The target is an OB-fold domain-containing protein from Burkholderia pseudomallei.

Target sequence: MAAQSGGGVVYASTTIFPKHGAAYNVALVSLNEGFRMMSTIVTDSADALAPGTPVQVDFDETDGMPRVIFRPLS

Starting antibody Fv, numbered sequentially along each chain: VH: EVQLVESGGGLVQPGGSLRLSCAASGFTDSNNLTNWVRQAPGKGLEWVGFILSFTDGGTTEYSTSVKGRFTISRDNSKNTLYLQMNSLRAEDTAVYYCARTDLVTQGRFWGQGTLVTVSS VL: DIQMTQSPSSLSASVGDRVTITCRASSSVFRLHWYQQKPGKAPKLLIYDRSNLQSGVPSRFSGSGSGTDYTLTISSLQPEDFATYYCQQTFIVPFTFGQGTKLEIK

The predicted pose of the binder on its target:
């Protein structure tokens, strides 16, 4: 059984400015396995949202529920 | 008040083309995610595709059943999205909905739908 | 493509019953929604992102689950709840729906 890499690149993103709470992005990530996943890129840098930016899957927690996120590779 | 209104449905022959419109009002953010969803008579919901919109464009994705035949586009001067349907087949007969979502508020807004009938 | 399988495909129930509808994904989906649809109407969002109740939806509706197995529960069925229910994942493109569960009055 091959392990999934969890790696990919930003395919597209847009930033949402909610009435309540911090801005966040909606991103499409092209995974190395060849499919696209809708998620968010957790980053302090707008440059990390650019198409082609390498990213890796991670998880954080909102209200005790795991959430799939992506982080840029340094 | 937030509204989505689909229009442009009708009767078309197999192999024909039709363009549907989704007019949006009450939305102020040009950055959004809008889906097209269809439902054949007496059947379940089928996701058709989306456009992830940003200030000067958008990125589209499509179901395998329509990829290469359908195109989602946006008119930047209007609050209107389009579904261009080419090479129509009988199995494309359905009510077509546009639906807009907001990941934070989750105010999933749906239009009333427009019927497309593909028949000889 | 992620296959979404709802169970049961249909069921009959009485007003006041507790009803449970399940949605199984062929792989983990993490972002799953539930919709209600009445004949001739557009679908209406009930539950978004697994367990969040949409504004204006009665509290008798709840969602739970994780990974591949998700459940919509109606704690005390009301006459207006007879409808068809759909799950949808919006995690991996294409954003697939379940085949639907028709809930009828017994």
């Amino acid at each position: 059984m091959a392990a999934q890499s969890g790696g990919g690149v930003v395919y597209a993103s847009t930033t949402i400015f909610p009435k309540h709470g911090a801005a966040y992005n909606v991103a499409l990530v092209s995974l190395n396995e060849g499919f696209r996943m809708m998620s968010t890129i957790v980053t302090d840098s707008a440059d990390a949202l650019a198409p082609g930016t390498p990213v890796q899957v991670d998880f954080d927690e909102t209200d005790g529920m795991p959430r799939v996120i992506f982080r840029p590779l340094s | 008040e937030v509204q989505l209104v689909e229009s442009g449905g009708g009767l078309v022959q197999p192999g024909g083309s039709l363009r549907l419109s989704c007019a949006a009002s009450g939305f102020t953010d040009s950055n959004n995610l809008t889906n097209w969803v269809r439902q054949a008579p007496g059947k379940g919901l089928e996701w058709v595709g989306f456009i992830l919109s940003f200030t000067d464009g958008g990125t589209t994705e499509y179901s395998t059943s329509v990829k290469g035949r359908f195109t989602i586009s946006r008119d930047n001067s209007k609050n209107t999205l389009y579904l261009q349907m080419n090479s129509l087949r009988a199995e494309d007969t359905a009510v077509y909905y546009c639906a807009r979502t907001d990941l934070v508020t989750q105010g999933r807004f749906w239009g009333q739908g427009t019927l497309v009938t593909v028949s000889s | 493509d992620i296959q979404m399988t709802q169970s049961p495909s249909s069921l009959s129930a009485s007003v006041g019953d507790r009803v449970t509808i399940t949605c199984r994904a062929s792989s983990s989906v993490f972002r799953l929604h539930w919709y209600q649809q009445k004949p001739g109407k557009a679908p209406k969002l009930l539950i978004y992102d697994r367990s969040n109740l949409q504004s204006g939806v009665p509290s008798r509706f709840s969602g739970s689950g994780s990974g591949t197995d998700y459940t919509l529960t109606i704690s005390s069925l009301q006459p207006e709840d007879f409808a068809t229910y759909y799950c949808q994942q919006t995690f991996i493109v294409p954003f697939t729906f379940g085949q639907g569960t028709k809930l009828e009055i017994k």

All structures and binding effects here are computed predictions, not laboratory measurements.

## Trial 1: H:L103F

In CDR-H3, H:Leu103 packs against the target's Tyr24 and Val26 (target residues carry no chain prefix). With H:L103F, the binder is expected to bind more tightly. The ring keeps Val26 and trades Tyr24 for Ile16, probably covering this hydrophobic strand surface better. The swap joins the baseline, the best design so far.

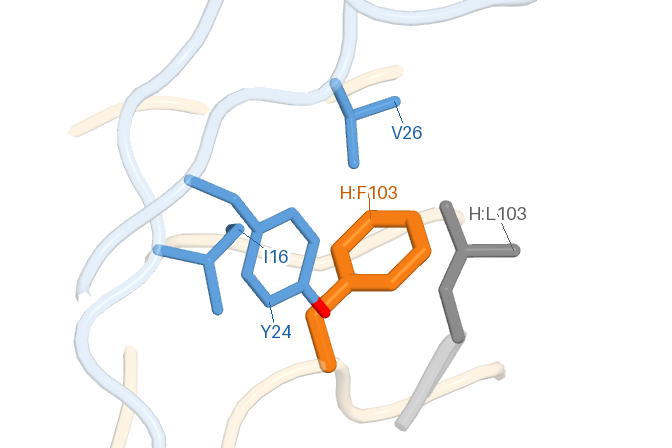
H:L103F near Ile16, Tyr24 and Val26, with the old binder overlaid on the new pose, the old side chain gray, the new one orange and target residues blue. Throughout, dashed lines are the polar contacts of just the one model drawn; the discussion ignores those that don't recur across predictions.

## Trial 2: L:F91Y

L:Phe91 in CDR-L3 rests on Met37 and Val68 and makes a backbone-to-backbone hydrogen bond with Met38. With L:F91Y, binding is expected to decrease relative to the baseline. Tyrosine keeps all these contacts, so they do not explain the loss; its hydroxyl may be unwelcome among nonpolar neighbors.

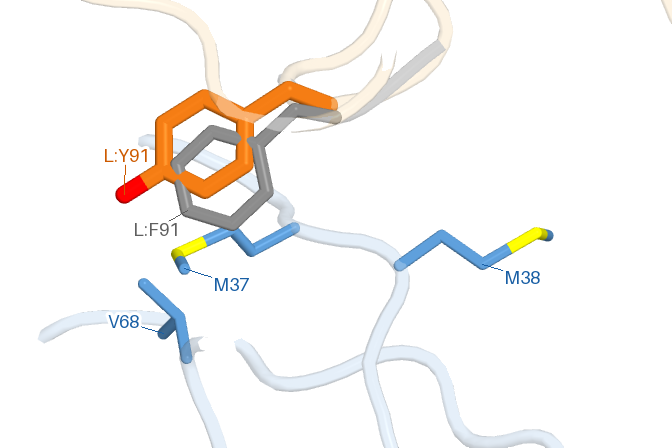
L:F91Y with Met37, Met38 and Val68.

## Trial 3: H:F103M/L:F95M

H:Phe103 lies against Ile16 and Val26, and L:Phe95 in CDR-L3 against Met38. The H:F103M/L:F95M variant is predicted to bind the target more loosely. L:Met95 still meets Met38, but H:Met103 only grazes Tyr24. Lost CDR-H3 packing is a plausible cause, though either swap could contribute.

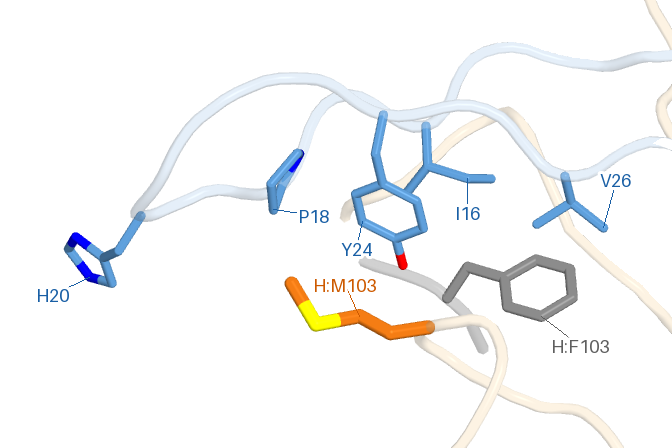
H:F103M with Ile16, Tyr24 and Val26.

## Trial 4: L:R31Y/L:S51D

L:Arg31 in CDR-L1 hydrogen-bonds to the Met38 backbone, while L:Ser51 in CDR-L2 brushes Met65. In predicted binding, L:R31Y/L:S51D underperforms the baseline by a wide margin.

L:Tyr31 packs on Met38 without the hydrogen bond, and L:Asp51 finds no lasting partner. H:Leu33 and H:Phe50 also lose Met38, and H:Asn31 loses its bond to the Thr15 backbone. The disturbance thus reaches both chains, but cannot be assigned to one swap.

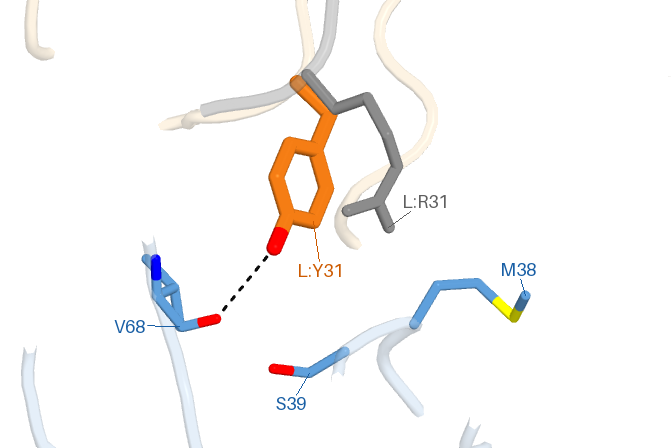
L:R31Y with Met38, Ser39 and Val68.

## Trial 5: L:F91L

L:Phe91 still sits on Met37 and Val68, its backbone bonded to that of Met38. Predicted binding with L:F91L improves. Leucine preserves the same contacts, suggesting that a smaller, branched hydrophobe fits here more comfortably than a ring. The baseline now carries H:L103F/L:F91L.

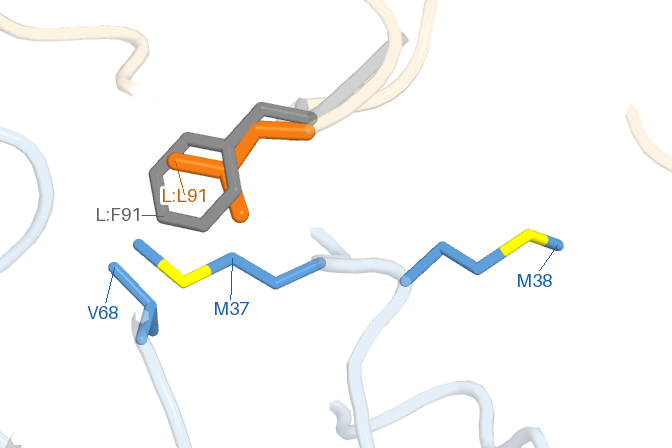
L:F91L with Met37, Met38 and Val68.

## Trial 6: L:L91Q

L:Leu91 now supplies the packing on Met37 and Val68 and the backbone bond to Met38. With L:L91Q, the binder is expected to bind much less tightly.

Glutamine adds a hydrogen bond to the Met38 backbone but gives up Val68. Heavy-chain contacts shift too: H:Phe50 leaves Met38, H:Leu52 leaves Thr14, and H:Gln106 bonds to Tyr24. The new bonds probably cannot repay the cost of stripping water from an amide in a greasy site.

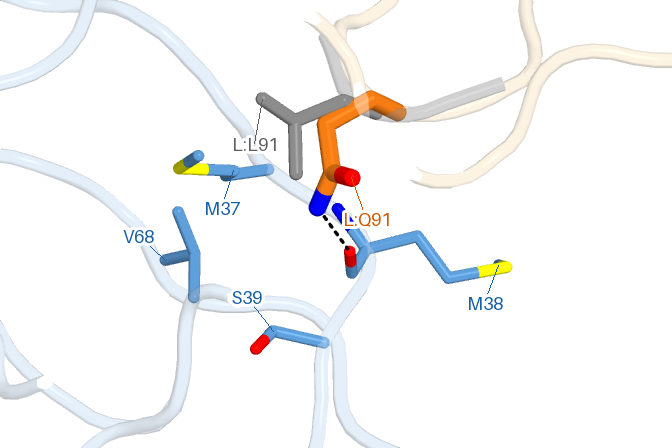
L:L91Q with Met37, Met38, Ser39 and Val68.

## Trial 7: H:F54N

H:Phe54 in CDR-H2 leans on Thr14. Once H:F54N is made, binding is expected to stay level with the baseline. Asparagine keeps Thr14 and hydrogen-bonds to the Ser13 backbone, so this polar stretch seems not to need a ring. The swap is not kept.

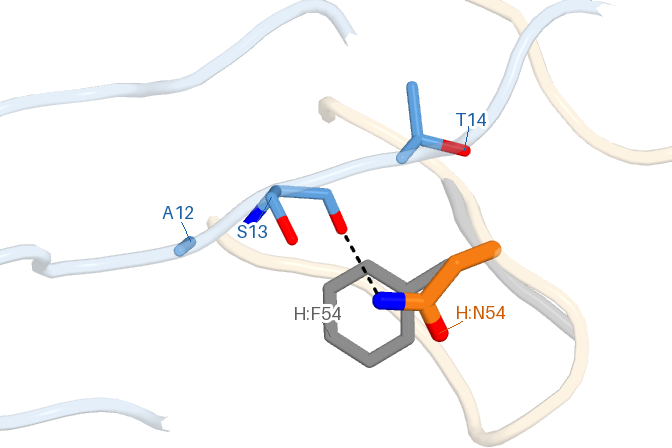
H:F54N with Ala12, Ser13 and Thr14.

## Trial 8: L:L91G

L:Leu91 touches Met37 and Val68 with its side chain and Met38 with its backbone. The L:L91G variant is predicted to hold the target more loosely. Only the backbone bond survives, and L:Arg31 and L:Arg50 lose their bonds to the Met38 and Pro66 backbones. Leucine likely both fills space and steadies the surrounding interface.

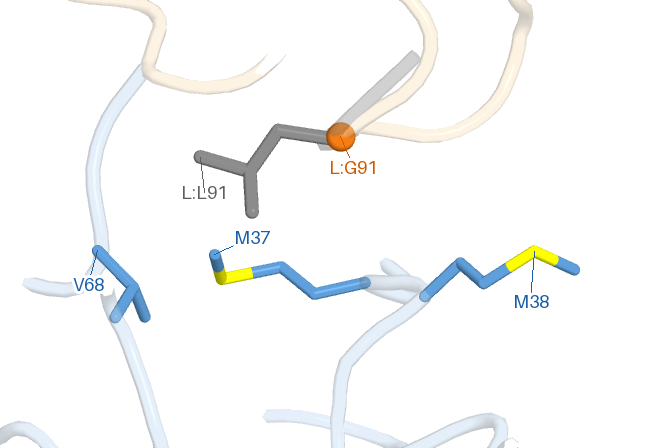
L:L91G with Met37, Met38 and Val68.

## Trial 9: L:F95R

L:Phe95 packs against Met38. The L:F95R variant's modelled binding falls short of the baseline. Arginine hardly reaches Met38 and gains no salt bridge, apparently replacing useful nonpolar contact with an unpaired charge.

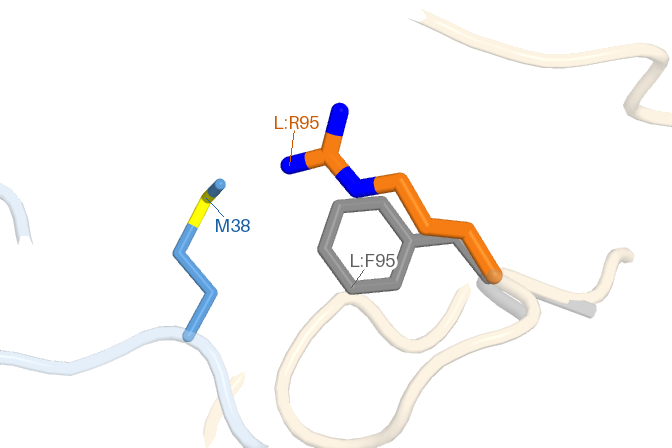
L:F95R with Met38.

## Trial 10: L:R50L

L:Arg50 in CDR-L2 lies along Met65 and hydrogen-bonds to the Pro66 backbone. Predicted binding with L:R50L worsens sharply. Leucine retains Met65, but its side chain cannot donate a hydrogen bond. This points to arginine's polar tip as an important anchor.

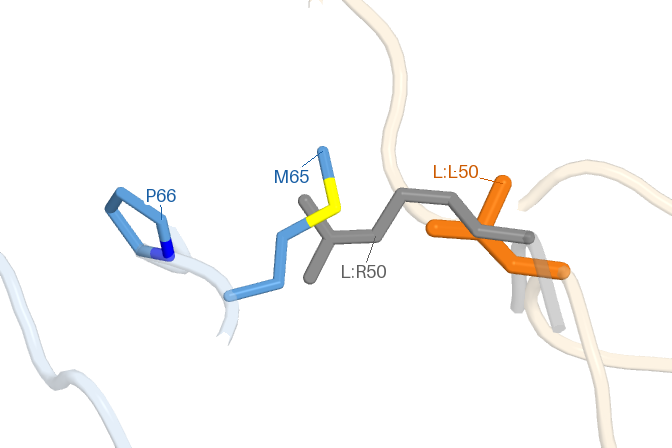
L:R50L with Met65 and Pro66.

## Trial 11: H:F54N/L:V93I

H:Phe54 rests on Thr14, while L:Val93 in CDR-L3 packs on Arg36 and pairs with its backbone. With H:F54N/L:V93I, the binder is expected to bind more tightly.

H:Asn54 only skims Ser13 and Thr14, and L:Ile93 keeps both Arg36 interactions. Framework residue H:Glu61 gains packing on Arg36, and H:Thr59 on Tyr11. Since H:F54N alone is neutral, isoleucine is the likelier source of the gain, perhaps by covering more of Arg36's aliphatic stem, although it is not tested alone. Both swaps enter the baseline.

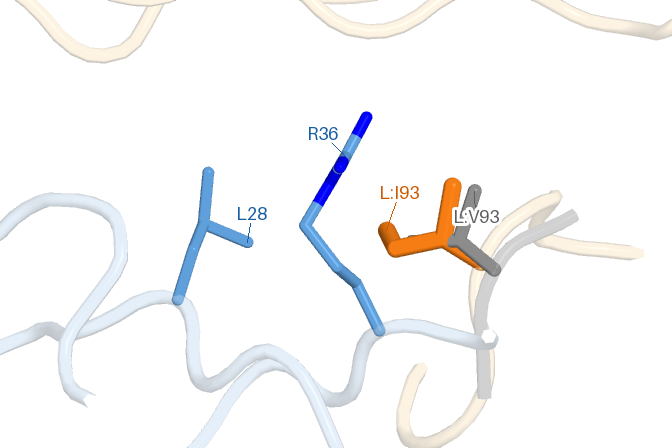
L:V93I with Leu28 and Arg36.

## Trial 12: H:F103Y

In the updated baseline, H:Phe103 contacts Tyr24 through a backbone hydrogen bond. With H:F103Y, binding is expected to stay about level. Tyrosine packs on Ile16 instead, while H:Asn31 loses its bond to Thr14. The hydroxyl seems tolerated but unhelpful, and phenylalanine stays.

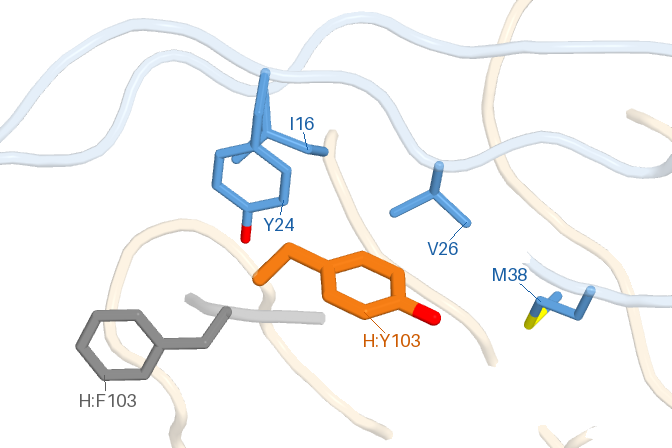
H:F103Y with Ile16, Tyr24, Val26 and Met38.

## Trial 13: H:N31Q

H:Asn31 in CDR-H1 hydrogen-bonds to Thr14 and the Thr15 backbone. The H:N31Q variant is predicted to bind much like the baseline. The longer amide keeps Thr15, reaches the Phe17 backbone and packs on Ile16, but releases Thr14. This looks like an even exchange, and asparagine remains.

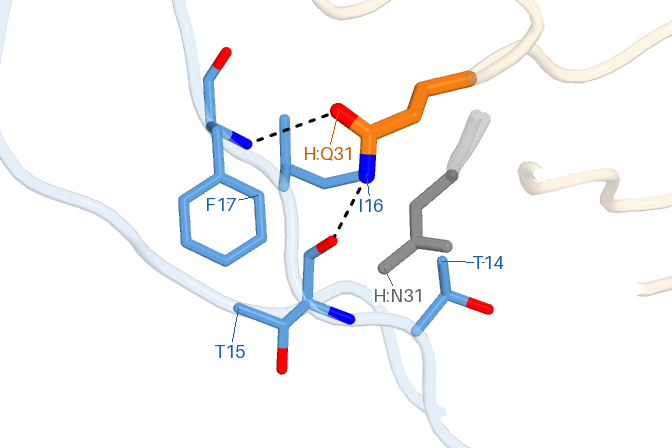
H:N31Q with Thr14, Thr15, Ile16 and Phe17.

## Trial 14: L:F30L

L:Phe30 in CDR-L1 spans Phe59, Pro66 and Val68. The L:F30L variant's computed binding parallels the baseline. Leucine holds only Phe59, which suggests that the ring's wider reach adds little. The baseline is unchanged.

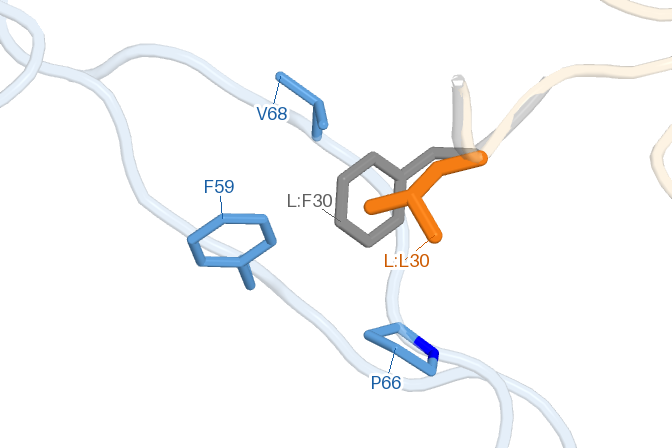
L:F30L with Phe59, Pro66 and Val68.

## Trial 15: H:F50Y

H:Phe50 in CDR-H2 packs against Leu28. Predicted binding with H:F50Y worsens. Tyrosine touches both Leu28 and Met38, but H:Asn31 loses its Thr14 bond. That bond also disappears harmlessly with H:F103Y, so a hydroxyl placed among hydrophobic side chains is the more plausible cost.

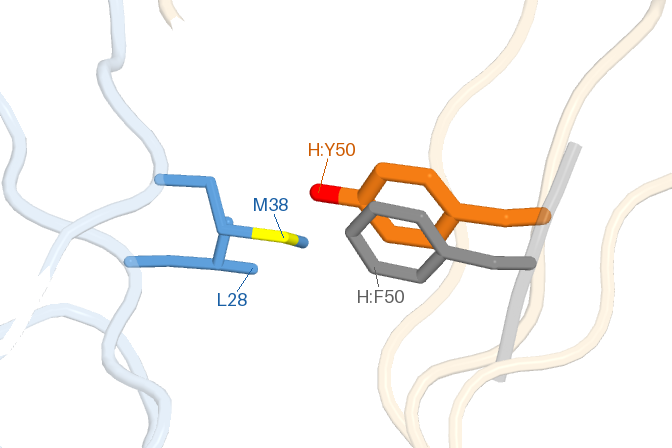
H:F50Y with Leu28 and Met38.

## Trial 16: H:F103W/H:V104I

H:Phe103 bonds to Tyr24 through its backbone, and neighboring H:Val104 just brushes that tyrosine. With H:F103W/H:V104I, the binder is expected to bind about as tightly.

Tryptophan spreads over Tyr24, Val26 and Ser39, while isoleucine makes no persistent contact. L:Arg50 also comes close to the like-charged Arg67. There appears to be room for a larger ring, but the pair brings no net gain and is not kept.

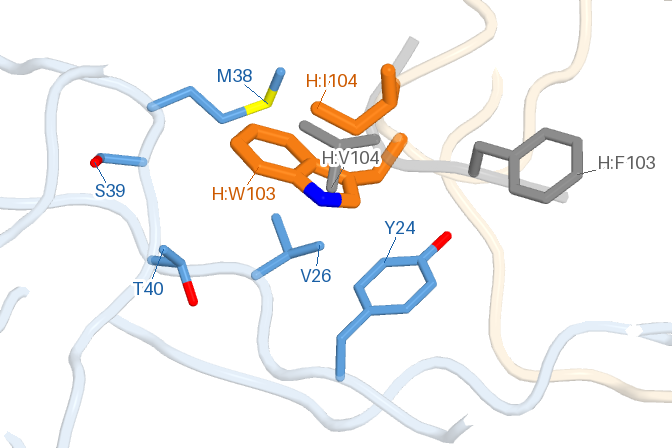
H:F103W/H:V104I with Tyr24, Val26, Met38, Ser39 and Thr40.

## Trial 17: L:D49E

L:Asp49 in CDR-L2 has no stable contact with the target. Once L:D49E is made, binding is expected to remain level with the baseline. Glutamate finds no partner either, and H:Asn31 again lets go of Thr14. Keeping the same charge away from the target probably changes little, and aspartate stays.

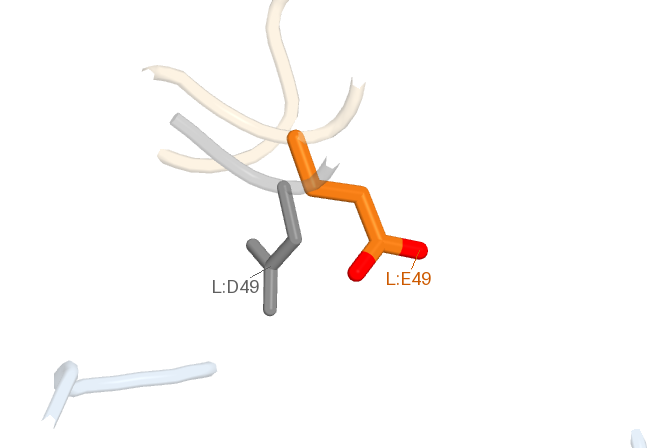
L:D49E, with no target residue close enough to be drawn.

## The resulting design

The best design comes from trial 11 and carries H:F54N/H:L103F/L:F91L/L:V93I. It is predicted to bind far better than the starting antibody, with a confidently modelled interface.

Final sequence: VH: EVQLVESGGGLVQPGGSLRLSCAASGFTDSNNLTNWVRQAPGKGLEWVGFILSNTDGGTTEYSTSVKGRFTISRDNSKNTLYLQMNSLRAEDTAVYYCARTDFVTQGRFWGQGTLVTVSS VL: DIQMTQSPSSLSASVGDRVTITCRASSSVFRLHWYQQKPGKAPKLLIYDRSNLQSGVPSRFSGSGSGTDYTLTISSLQPEDFATYYCQQTLIIPFTFGQGTKLEIK

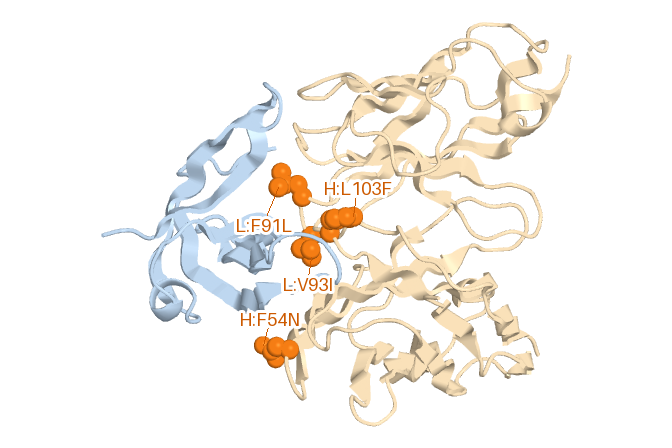
The whole final complex, with the target pale blue, the binder pale orange and side chains that differ from the start as orange spheres.

## What this target wants

The predictions favor hydrophobic side chains around the Arg36–Met38 strand, with CDR-L3 paired to its backbone. L:91 does best with leucine against Met37 and Val68; rings, glycine and especially glutamine fare worse. Isoleucine appears to suit L:93 beside Arg36, which also forms a salt bridge with H:Glu61. Phenylalanine is favored at L:95 on Met38 and at H:50 on Leu28. Near Ile16, Tyr24 and Val26, H:103 prefers an aromatic ring, with little apparent preference among them.

The models also favor keeping the arginines that bond to the target's backbone: L:Arg50 at Pro66 and, on less direct evidence, L:Arg31 at Met38. There is more latitude at H:31, H:54, L:30 and L:49. The swaps to avoid are those that remove these anchors, empty the L:91 site, or put a hydroxyl, amide or charge into the nonpolar patch around Leu28, Met37, Met38 and Val68.